The starting design was a 66-residue minibinder directed at an outer membrane or secreted lipoprotein from Planctomycetota, of which the sequence below may be a single domain. All structures and binding outcomes described here were computed, and none was measured experimentally.

Target sequence: MDRRELFGALTALGAVPVCGAVAEASTRADHGAKGEGPMSAPHFHFCGIHMAKNNPKLQFVTQHYCAAHTGGAEGDVFQCTLFDGVGKNAKLIGVEYLISDEAYRKLPDTEKKYWHAHTYEVLGGGLIAPGMSPEDEVKFMKVVIKTWGKAWHTWPDPSSPVPTGEPLLIWSLMGDGQADPKVVAQRDKEFKVETDKIREARIKEFGLDVPNVAPPKDMNTIGRQWTNEGKDEPKPKKN

Starting binder sequence: MTNKEYAEEFLKKLEKSGTLTDSQIRTIKAMLKFLVKYGDRSLIKLFEKMVERYVKKLKKEKRRRR

Here is the predicted structure of the unmutated complex.
């Protein structure tokens, strides 16, 4: 189907002859729906609370739309587009990739600094799957808890009309007290959930009896770690 | 029946239906492989329902174009 020259000018009046191909060109209605691009396949929807690694007080309710990619060696890559909302006009604010713990362990230390654990983000109730039953959500979280994420927000301040500024390396919540209560309240109100009840249910379901949910000790000893002041730390001192 | 066999049977049905392009089949296959490796039968069935809704939507949109 040819592009109309001056779409505004030629289509302004009913006097323009209507090409039969235009009237019967249902491929135009199917353009995105036929889905020859990567966004056409079904995606899982997750909602999480993202934290900027270098500024932990900067937090976002973030919508993830995720699909698998089989290009990784022993571990497939789960890949997500990130949005500031669920509506058609939501801003695309970033990307996230998930890999297995096995794949993460094979990475060089210089790469590991970009990857955060999902342990507390899942157990603490910060990550949810709207549209799944509670039972299916927990089963999917048993998969996610074993993964590492690499996430960047390329639109660092979504209230800005354009995505100015440096990209933000995103980190997961790592323990009780890190989540901004206002951000949690916003998410809980929006999706009609209670994060504390989700936390209790997940700790019970996963069989982890830990009063302060923390990642397994070995998962956070490599790479850049969050600090209370949002600054990069040198490698941890031994002992 | 293993989860791999379950997912393979679902994929066969999709391929035989002729509704989806090769590219769409490849993308669905990628997700099924992921769920077989890391998930369980319940998650595979959840995705199966998502795919069935997607196929139904495509068929409905094709009928409208006539």
């Amino acid at each position: 189907m040819d592009r109309r020259e001056l779409f505004g000018a030629l289509t302004a009046l009913g006097a323009v002859p209507v090409c039969g191909a235009v009237a019967e060109a249902s491929t135009r209605a199917d353009h995105g729906a036929k889905g020859e691009g990567p966004m056409s396949a079904p995606h899982f929807h997750f909602c999480g609370i993202h934290m900027a690694k270098n500024n932990p007080k900067l937090q976002f309710v973030t919508q993830h739309y995720c699909a698998a990619h089989t290009g990784g060696a022993e571990g497939d890559v789960f890949q997500c587009t990130l949005f500031d909302g669920v509506g058609k006009n939501a801003k695309l604010i970033g990307v996230e990739y998930l890999i297995s713990d096995e794949a993460y362990r094979k990475l060089p230390d210089t790469e590991k600094k970009y990857w955060h654990a999902h342990t507390y983000e899942v157990l603490g109730g910060g990550l949810i799957a709207p549209g799944m039953s509670p039972e299916d959500e927990v089963k999917f979280m048993k998969v996610v808890i074993k993964t590492w994420g690499k996430a960047w927000h390329t639109w660092p301040d979504p209230s800005s009309p354009v995505p100015t500024g440096e990209p933000l390396l995103i980190w997961s919540l790592m323990g009780d007290g890190q989540a901004d209560p206002k951000v949690v309240a916003q998410r809980d109100k929006e999706f009609k959930v209670e994060t504390d009840k989700i936390r209790e249910a997940r700790i019970k379901e996963f069989g982890l009896d830990v009063p302060n949910v923390a990642p397994p000790k070995d998962m956070n000893t490599i790479g850049r770690q969050w600090t209370n002041e949002g600054k990069d730390e040198p490698k941890p001192k031994k002992n | 029946m293993t989860n791999k066999e379950y997912a393979e049977e679902f994929l066969k049905k999709l391929e035989k239906s002729g509704t989806l392009t090769d590219s769409q089949i490849r993308t669905i296959k990628a997700m099924l492989k992921f769920l077989v490796k890391y998930g369980d039968r319940s998650l595979i069935k959840l995705f199966e329902k998502m795919v069935e809704r997607y196929v139904k939507k495509l068929k409905k949109e094709k009928r409208r174009r006539r």

The binder met the target with its second and third helices. On helix 2, T27 rested on target A41, while A30, M31 and F34 covered a largely nonpolar surface formed by target F44, A67, A68, T70, F78 and V143. Binder Y38 lay against target S100.

On helix 3, S42 hydrogen-bonded to target K139, L43 touched target K139 and F140, and L46 met target M132 and D136. Farther along, binder F47 and M50 converged on target F44, and binder Y54 lay on target P42 while hydrogen-bonding to the backbone of target S40.

## Mutant 1: L35F

The replacement L35F, in helix 2, was predicted to strengthen binding. The leucine had only grazed target F140, whereas the phenylalanine packed against both F44 and F140, suggesting that the larger ring filled space between these aromatic side chains. The binder also shifted: its T21 and Q24 gained hydrogen bonds to the target backbone at G35 and S40, respectively, and its L43 left target K139. This mutant became the running best.

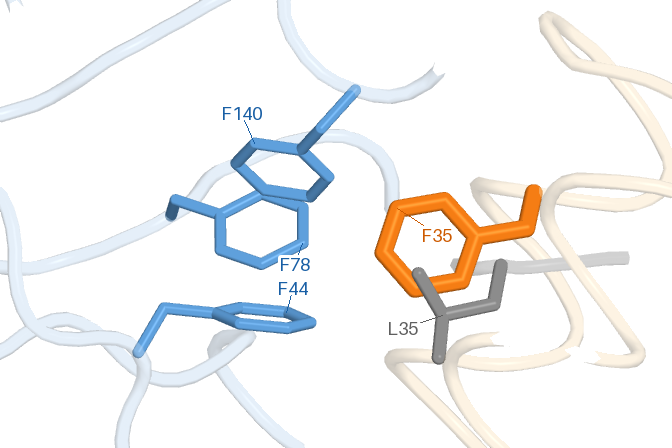
Binder replacement L35F with target F44, F78 and F140; the old side chain is gray, the new one orange and the target residues blue. The close-ups each come from a single predicted structure, whose polar contacts are dashed; a bond that most other predictions lack is treated as absent in the text.

## Mutant 2: T21N/F34L

Predicted affinity was far lower with T21N/F34L. In the running best, loop residue T21 touched target G35 and E36, and F34 of helix 2 lay on target D76, F78 and V143. The mutant could not be placed reliably on the target, so its contacts were unknown. Loss of the aromatic ring was a plausible cause, but the effects of the two replacements could not be separated. Neither was kept.

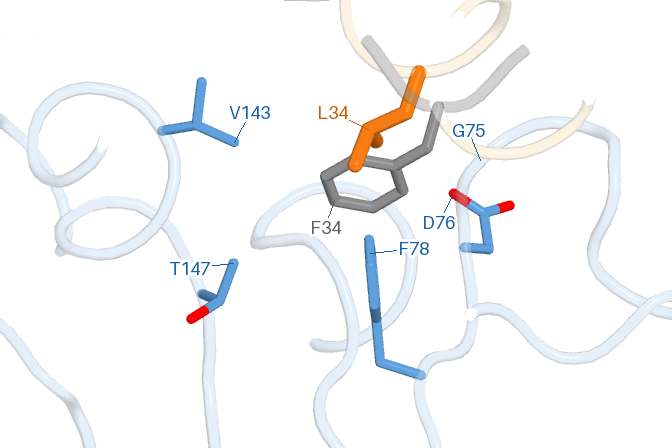
Binder replacement F34L with target G75, D76, F78, V143 and T147.

## Mutant 3: L43Q/L46I

With L43Q/L46I, both in helix 3, the modelled interaction got stronger. Q43 preserved the leucine's packing on target F140 and V143 and added a hydrogen bond to the backbone of target K139. Glutamine can do both because its polar amide sits at the end of a nonpolar stem. At binder position 46, leucine had reached only target D136, while isoleucine also met M132 and F140.

Nearby, binder F35 gained contact with target V143, and binder M50 with target P42 and H43. This mutant alone could not show how much each replacement contributed, and both were carried forward.

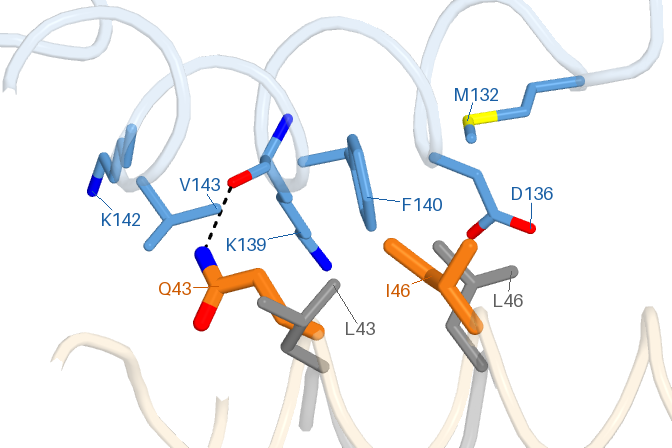
Binder replacements L43Q/L46I with target M132, D136, K139, F140 and V143.

## Mutant 4: M31L

M31L, in helix 2, was predicted to weaken binding greatly. Methionine had lain among target F44, A67, A68 and F78. Leucine kept these contacts except for A67, and binder F34 lost touch with target G75. A flexible, unbranched chain may fit this recess better than a forked one, although the visible changes were small for so large an effect. M31 was retained.

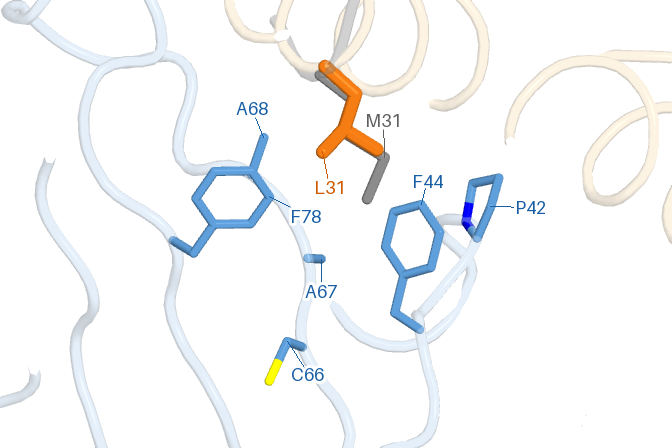
Binder replacement M31L among target F44, A67, A68 and F78.

## Mutant 5: I46L

I46L restored the starting residue at this helix 3 position, and predicted affinity was much lower. The leucine still touched target D136 and F140 but exchanged M132 for K139. Binder Q43 came off target F140, and binder M50 moved from target P42 and H43 to M132. A new contact between binder F34 and target V143 did not compensate.

The reversal showed that isoleucine mattered in its own right, at least alongside Q43, perhaps because branching next to the backbone helped seat this part of the helix. I46 stayed.

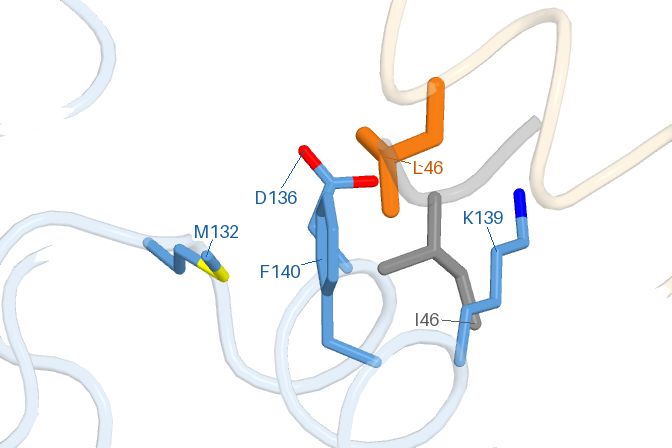
Binder replacement I46L with target M132, D136, K139 and F140.

## Mutant 6: F47W

The modelled interaction got weaker with F47W, in helix 3. Phenylalanine had packed against target F44, but tryptophan, despite its size, made only glancing contact with it. Binder M50 also lost target H43, while binder F34 gained target V143. The fused rings probably could not settle where the smaller ring had, and the running best was unchanged.

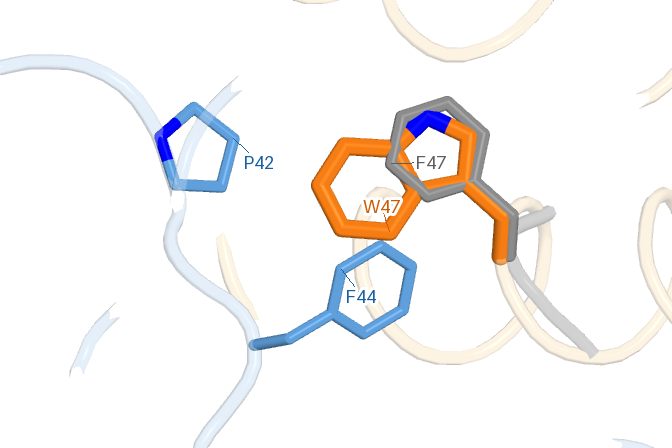
Binder replacement F47W beside target P42 and F44.

## Mutant 7: Y38F/I46E

Y38F/I46E was predicted to weaken binding severely, and no dependable bound arrangement emerged. Y38F removed the hydroxyl from a helix 2 residue that had hydrogen-bonded to target D76, S100 and E102. I46E introduced a negative charge where isoleucine had lain against nonpolar M132 and F140 and acidic D136 of the target. Either change could have been costly, so neither could be singled out, and both were dropped.

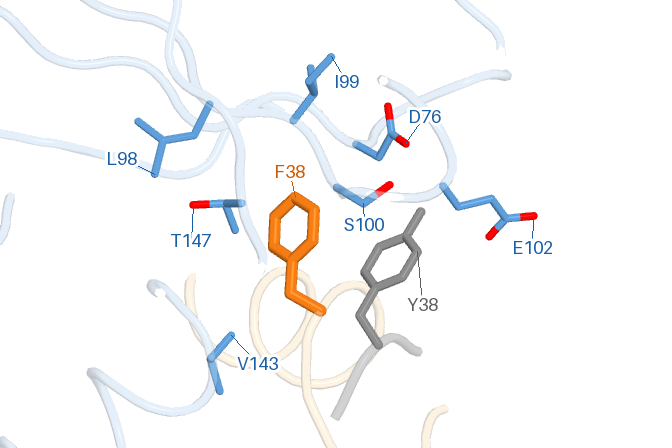
Binder replacement Y38F with target D76, S100, E102 and their neighbours.

## Mutant 8: R65E

Predicted affinity was essentially unchanged by R65E, near the end of helix 3. Neither arginine nor glutamate held a persistent contact with the target, which probably explained why reversing the charge mattered so little. Binder T21 regained its hydrogen bond to the backbone of target G35, without evident benefit. The running best kept R65.

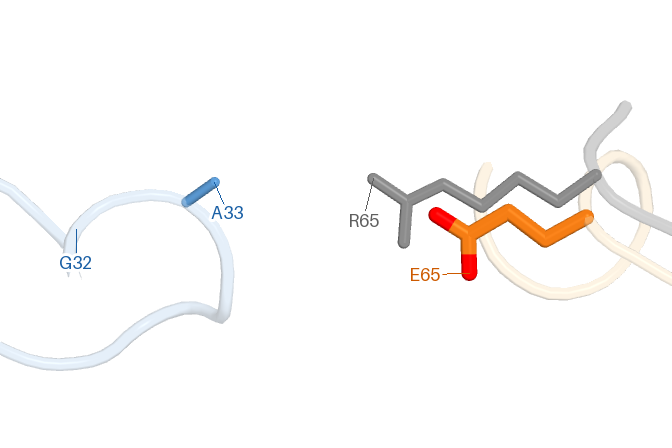
Binder replacement R65E with target G32 and A33.

## Mutant 9: Q43M

With Q43M, in helix 3, the modelled interaction got much weaker. Methionine packed on target F140 and V143 as glutamine had, but could not supply the hydrogen bond to the backbone of K139. Binder F35 lost target V143 and binder I46 lost target F140, although binder S23 gained a hydrogen bond to the backbone of target E36. The glutamine amide thus appeared to anchor the helix in a way that packing alone did not, and Q43 was retained.

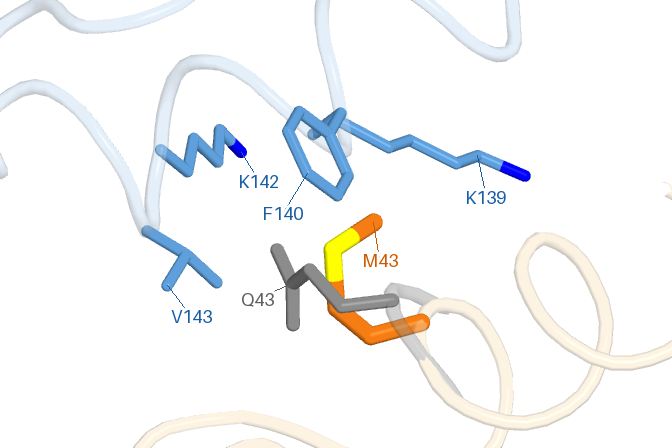
Binder replacement Q43M with target K139, F140, K142 and V143.

## Mutant 10: Y54F

Predicted affinity was higher with Y54F, in helix 3. The ring remained on target A41 and P42, while the hydrogen bond to the backbone of target S40 disappeared with the hydroxyl. Elsewhere, binder T21 and S23 gained hydrogen bonds to the target backbone at G35 and G37, and binder R65 came close to the similarly charged target K34.

A hydroxyl must give up water to bond at an interface, so it does not always bring a net gain. Removing this one may also have let the target loop settle against the binder. Y54F joined the running best.

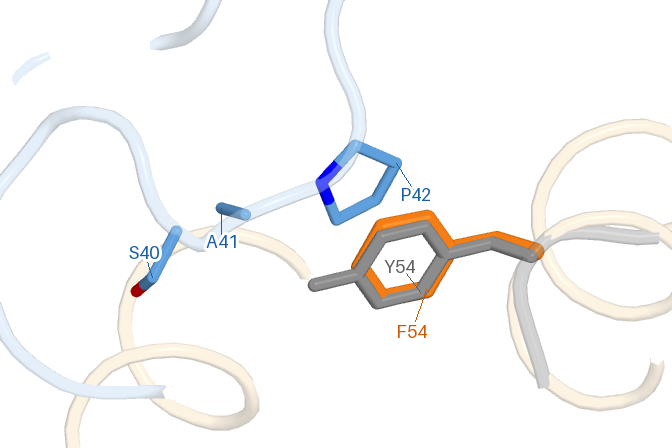
Binder replacement Y54F beside target S40, A41 and P42.

## Mutant 11: K37R/Y38H

The helix 2 pair K37R/Y38H left the modelled interaction about as strong as before. K37 had formed a salt bridge with target E102, whereas arginine only brushed target E74, D76 and E102. Histidine gave up the tyrosine's hydrogen bonds to target S100 and E102, but stayed against S100 and made a backbone hydrogen bond with target K146. Gains and losses may have balanced at this polar patch. The pair was not adopted.

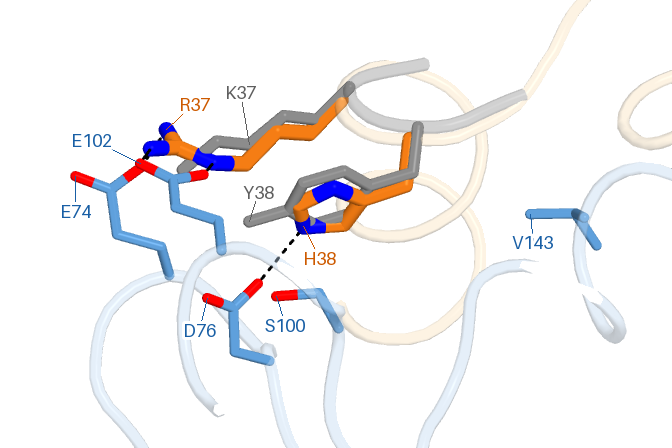
Binder replacements K37R/Y38H with target E74, D76, S100 and E102.

## Mutant 12: Y38H

Y38H on its own made no appreciable difference to predicted affinity. Histidine again touched target S100 and made the backbone hydrogen bond with target K146, and here it also bonded to target D76. These interactions apparently stood in for those of tyrosine with target S100 and E102. Comparison with the previous mutant suggested that K37R was also roughly neutral. Y38 remained in the running best.

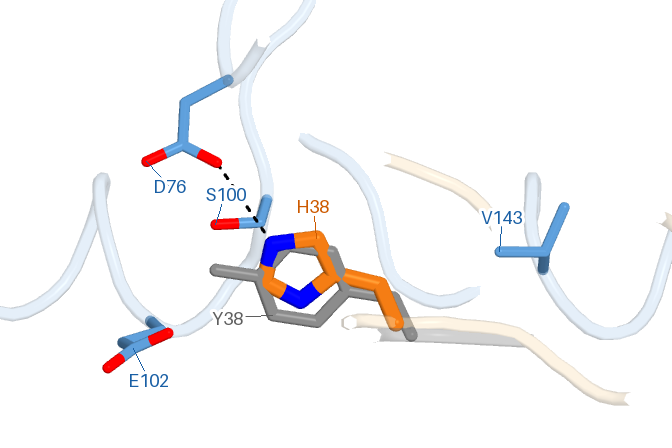
Binder replacement Y38H with target D76, S100, E102 and V143.

## Mutant 13: F35R

F35R, in helix 2, was predicted to weaken binding drastically. The phenylalanine had been packed among target F44, F140 and V143, and with arginine there the complex could not be modelled with confidence. The likely reason was the cost of burying a charge among nonpolar side chains that offered it no partner. F35 was kept.

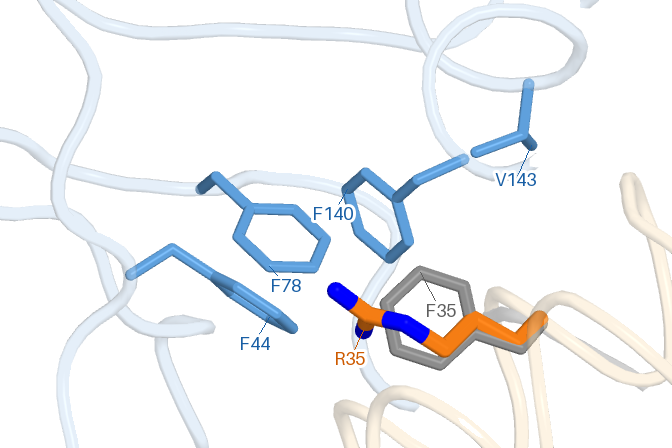
Binder replacement F35R, laid onto the pose of the running best, with target F44, F78, F140 and V143.

## Mutant 14: F54R

Predicted affinity was lower with F54R, in helix 3. Arginine recovered a hydrogen bond to the backbone of target S40 but lost the packing on A41 and P42. Binder T21 also disengaged from target G35, and binder S23 from target E36. Tyrosine and arginine had both bonded to S40 and both fared worse than phenylalanine, suggesting that a plain nonpolar ring suited this site better than a hydrogen-bond donor. F54 stayed.

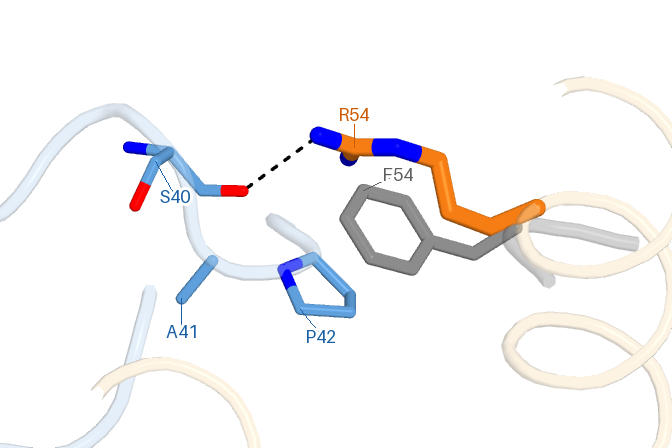
Binder replacement F54R beside target S40, A41 and P42.

## Mutant 15: F34M

The modelled interaction got weaker with F34M, in helix 2. The ring had spread over target G75, D76 and F78, of which methionine reached only F78. Binder S23 lost its contacts with target E36 and G37, and binder Y38 no longer packed on target E102. A broad, flat side chain seemed to cover this surface better than a slender one, and the replacement was discarded.

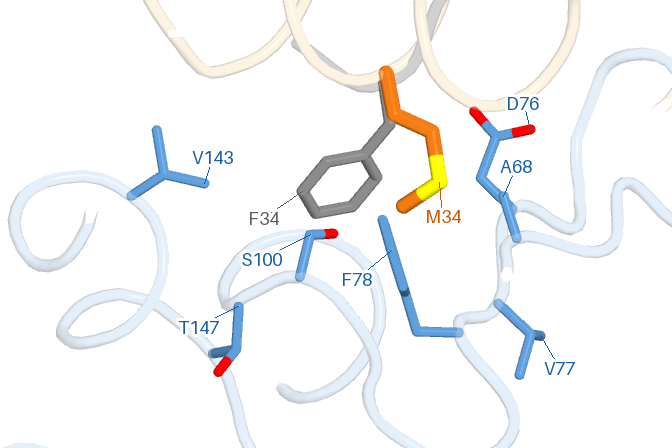
Binder replacement F34M with target A68, D76, F78 and V143.

## Mutant 16: M31I

M31I, in helix 2, was predicted to weaken binding. Like leucine at this position, isoleucine kept target F44, A68 and F78 but missed A67. Binder S23 also parted from target E36 and G37, and binder Q24 lost its packing on target S40. That both branched residues missed A67 supported the inference that methionine's reach mattered here. M31 was retained.

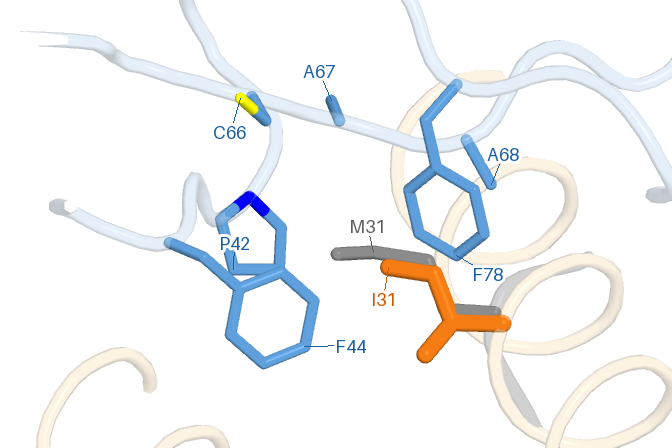
Binder replacement M31I among target F44, A67, A68 and F78.

## The final design

The best design overall was mutant 10, which carried L35F/L43Q/L46I/Y54F. Its predicted affinity was far higher than that of the starting design, and its interface was modelled with confidence.

Final binder sequence: MTNKEYAEEFLKKLEKSGTLTDSQIRTIKAMLKFFVKYGDRSQIKIFEKMVERFVKKLKKEKRRRR

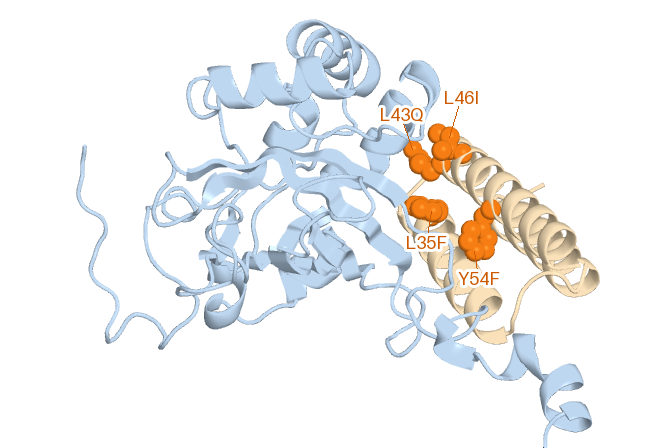
The whole final complex, with the target pale blue, the binder pale orange and the side chains that differ from the starting design as orange spheres.

The predictions favored a closely fitted nonpolar core over target F44, F78, F140 and V143. On the binder, this meant unbranched methionine at 31, phenylalanine at 34, 35 and 47, and isoleucine at 46 against target M132 and F140. Phenylalanine at binder position 54 extended the nonpolar contact onto target A41 and P42, while position 43 did best with glutamine, which both packed and hydrogen-bonded to the target backbone. The polar periphery was more permissive: binder position 38 accepted tyrosine or histidine, 37 accepted arginine alongside that histidine, and 65 accepted either charge.

The predictions disfavored arginine at binder positions 35 and 54, branched residues at 31, methionine at 34 or 43, leucine at 46 and tryptophan at 47. Leucine at 34 and glutamate at 46 were suspect, but each was tried only with a second replacement. Within the core, nonpolar character alone was not enough, since even side chains of similar size differed greatly in predicted affinity when their shapes differed.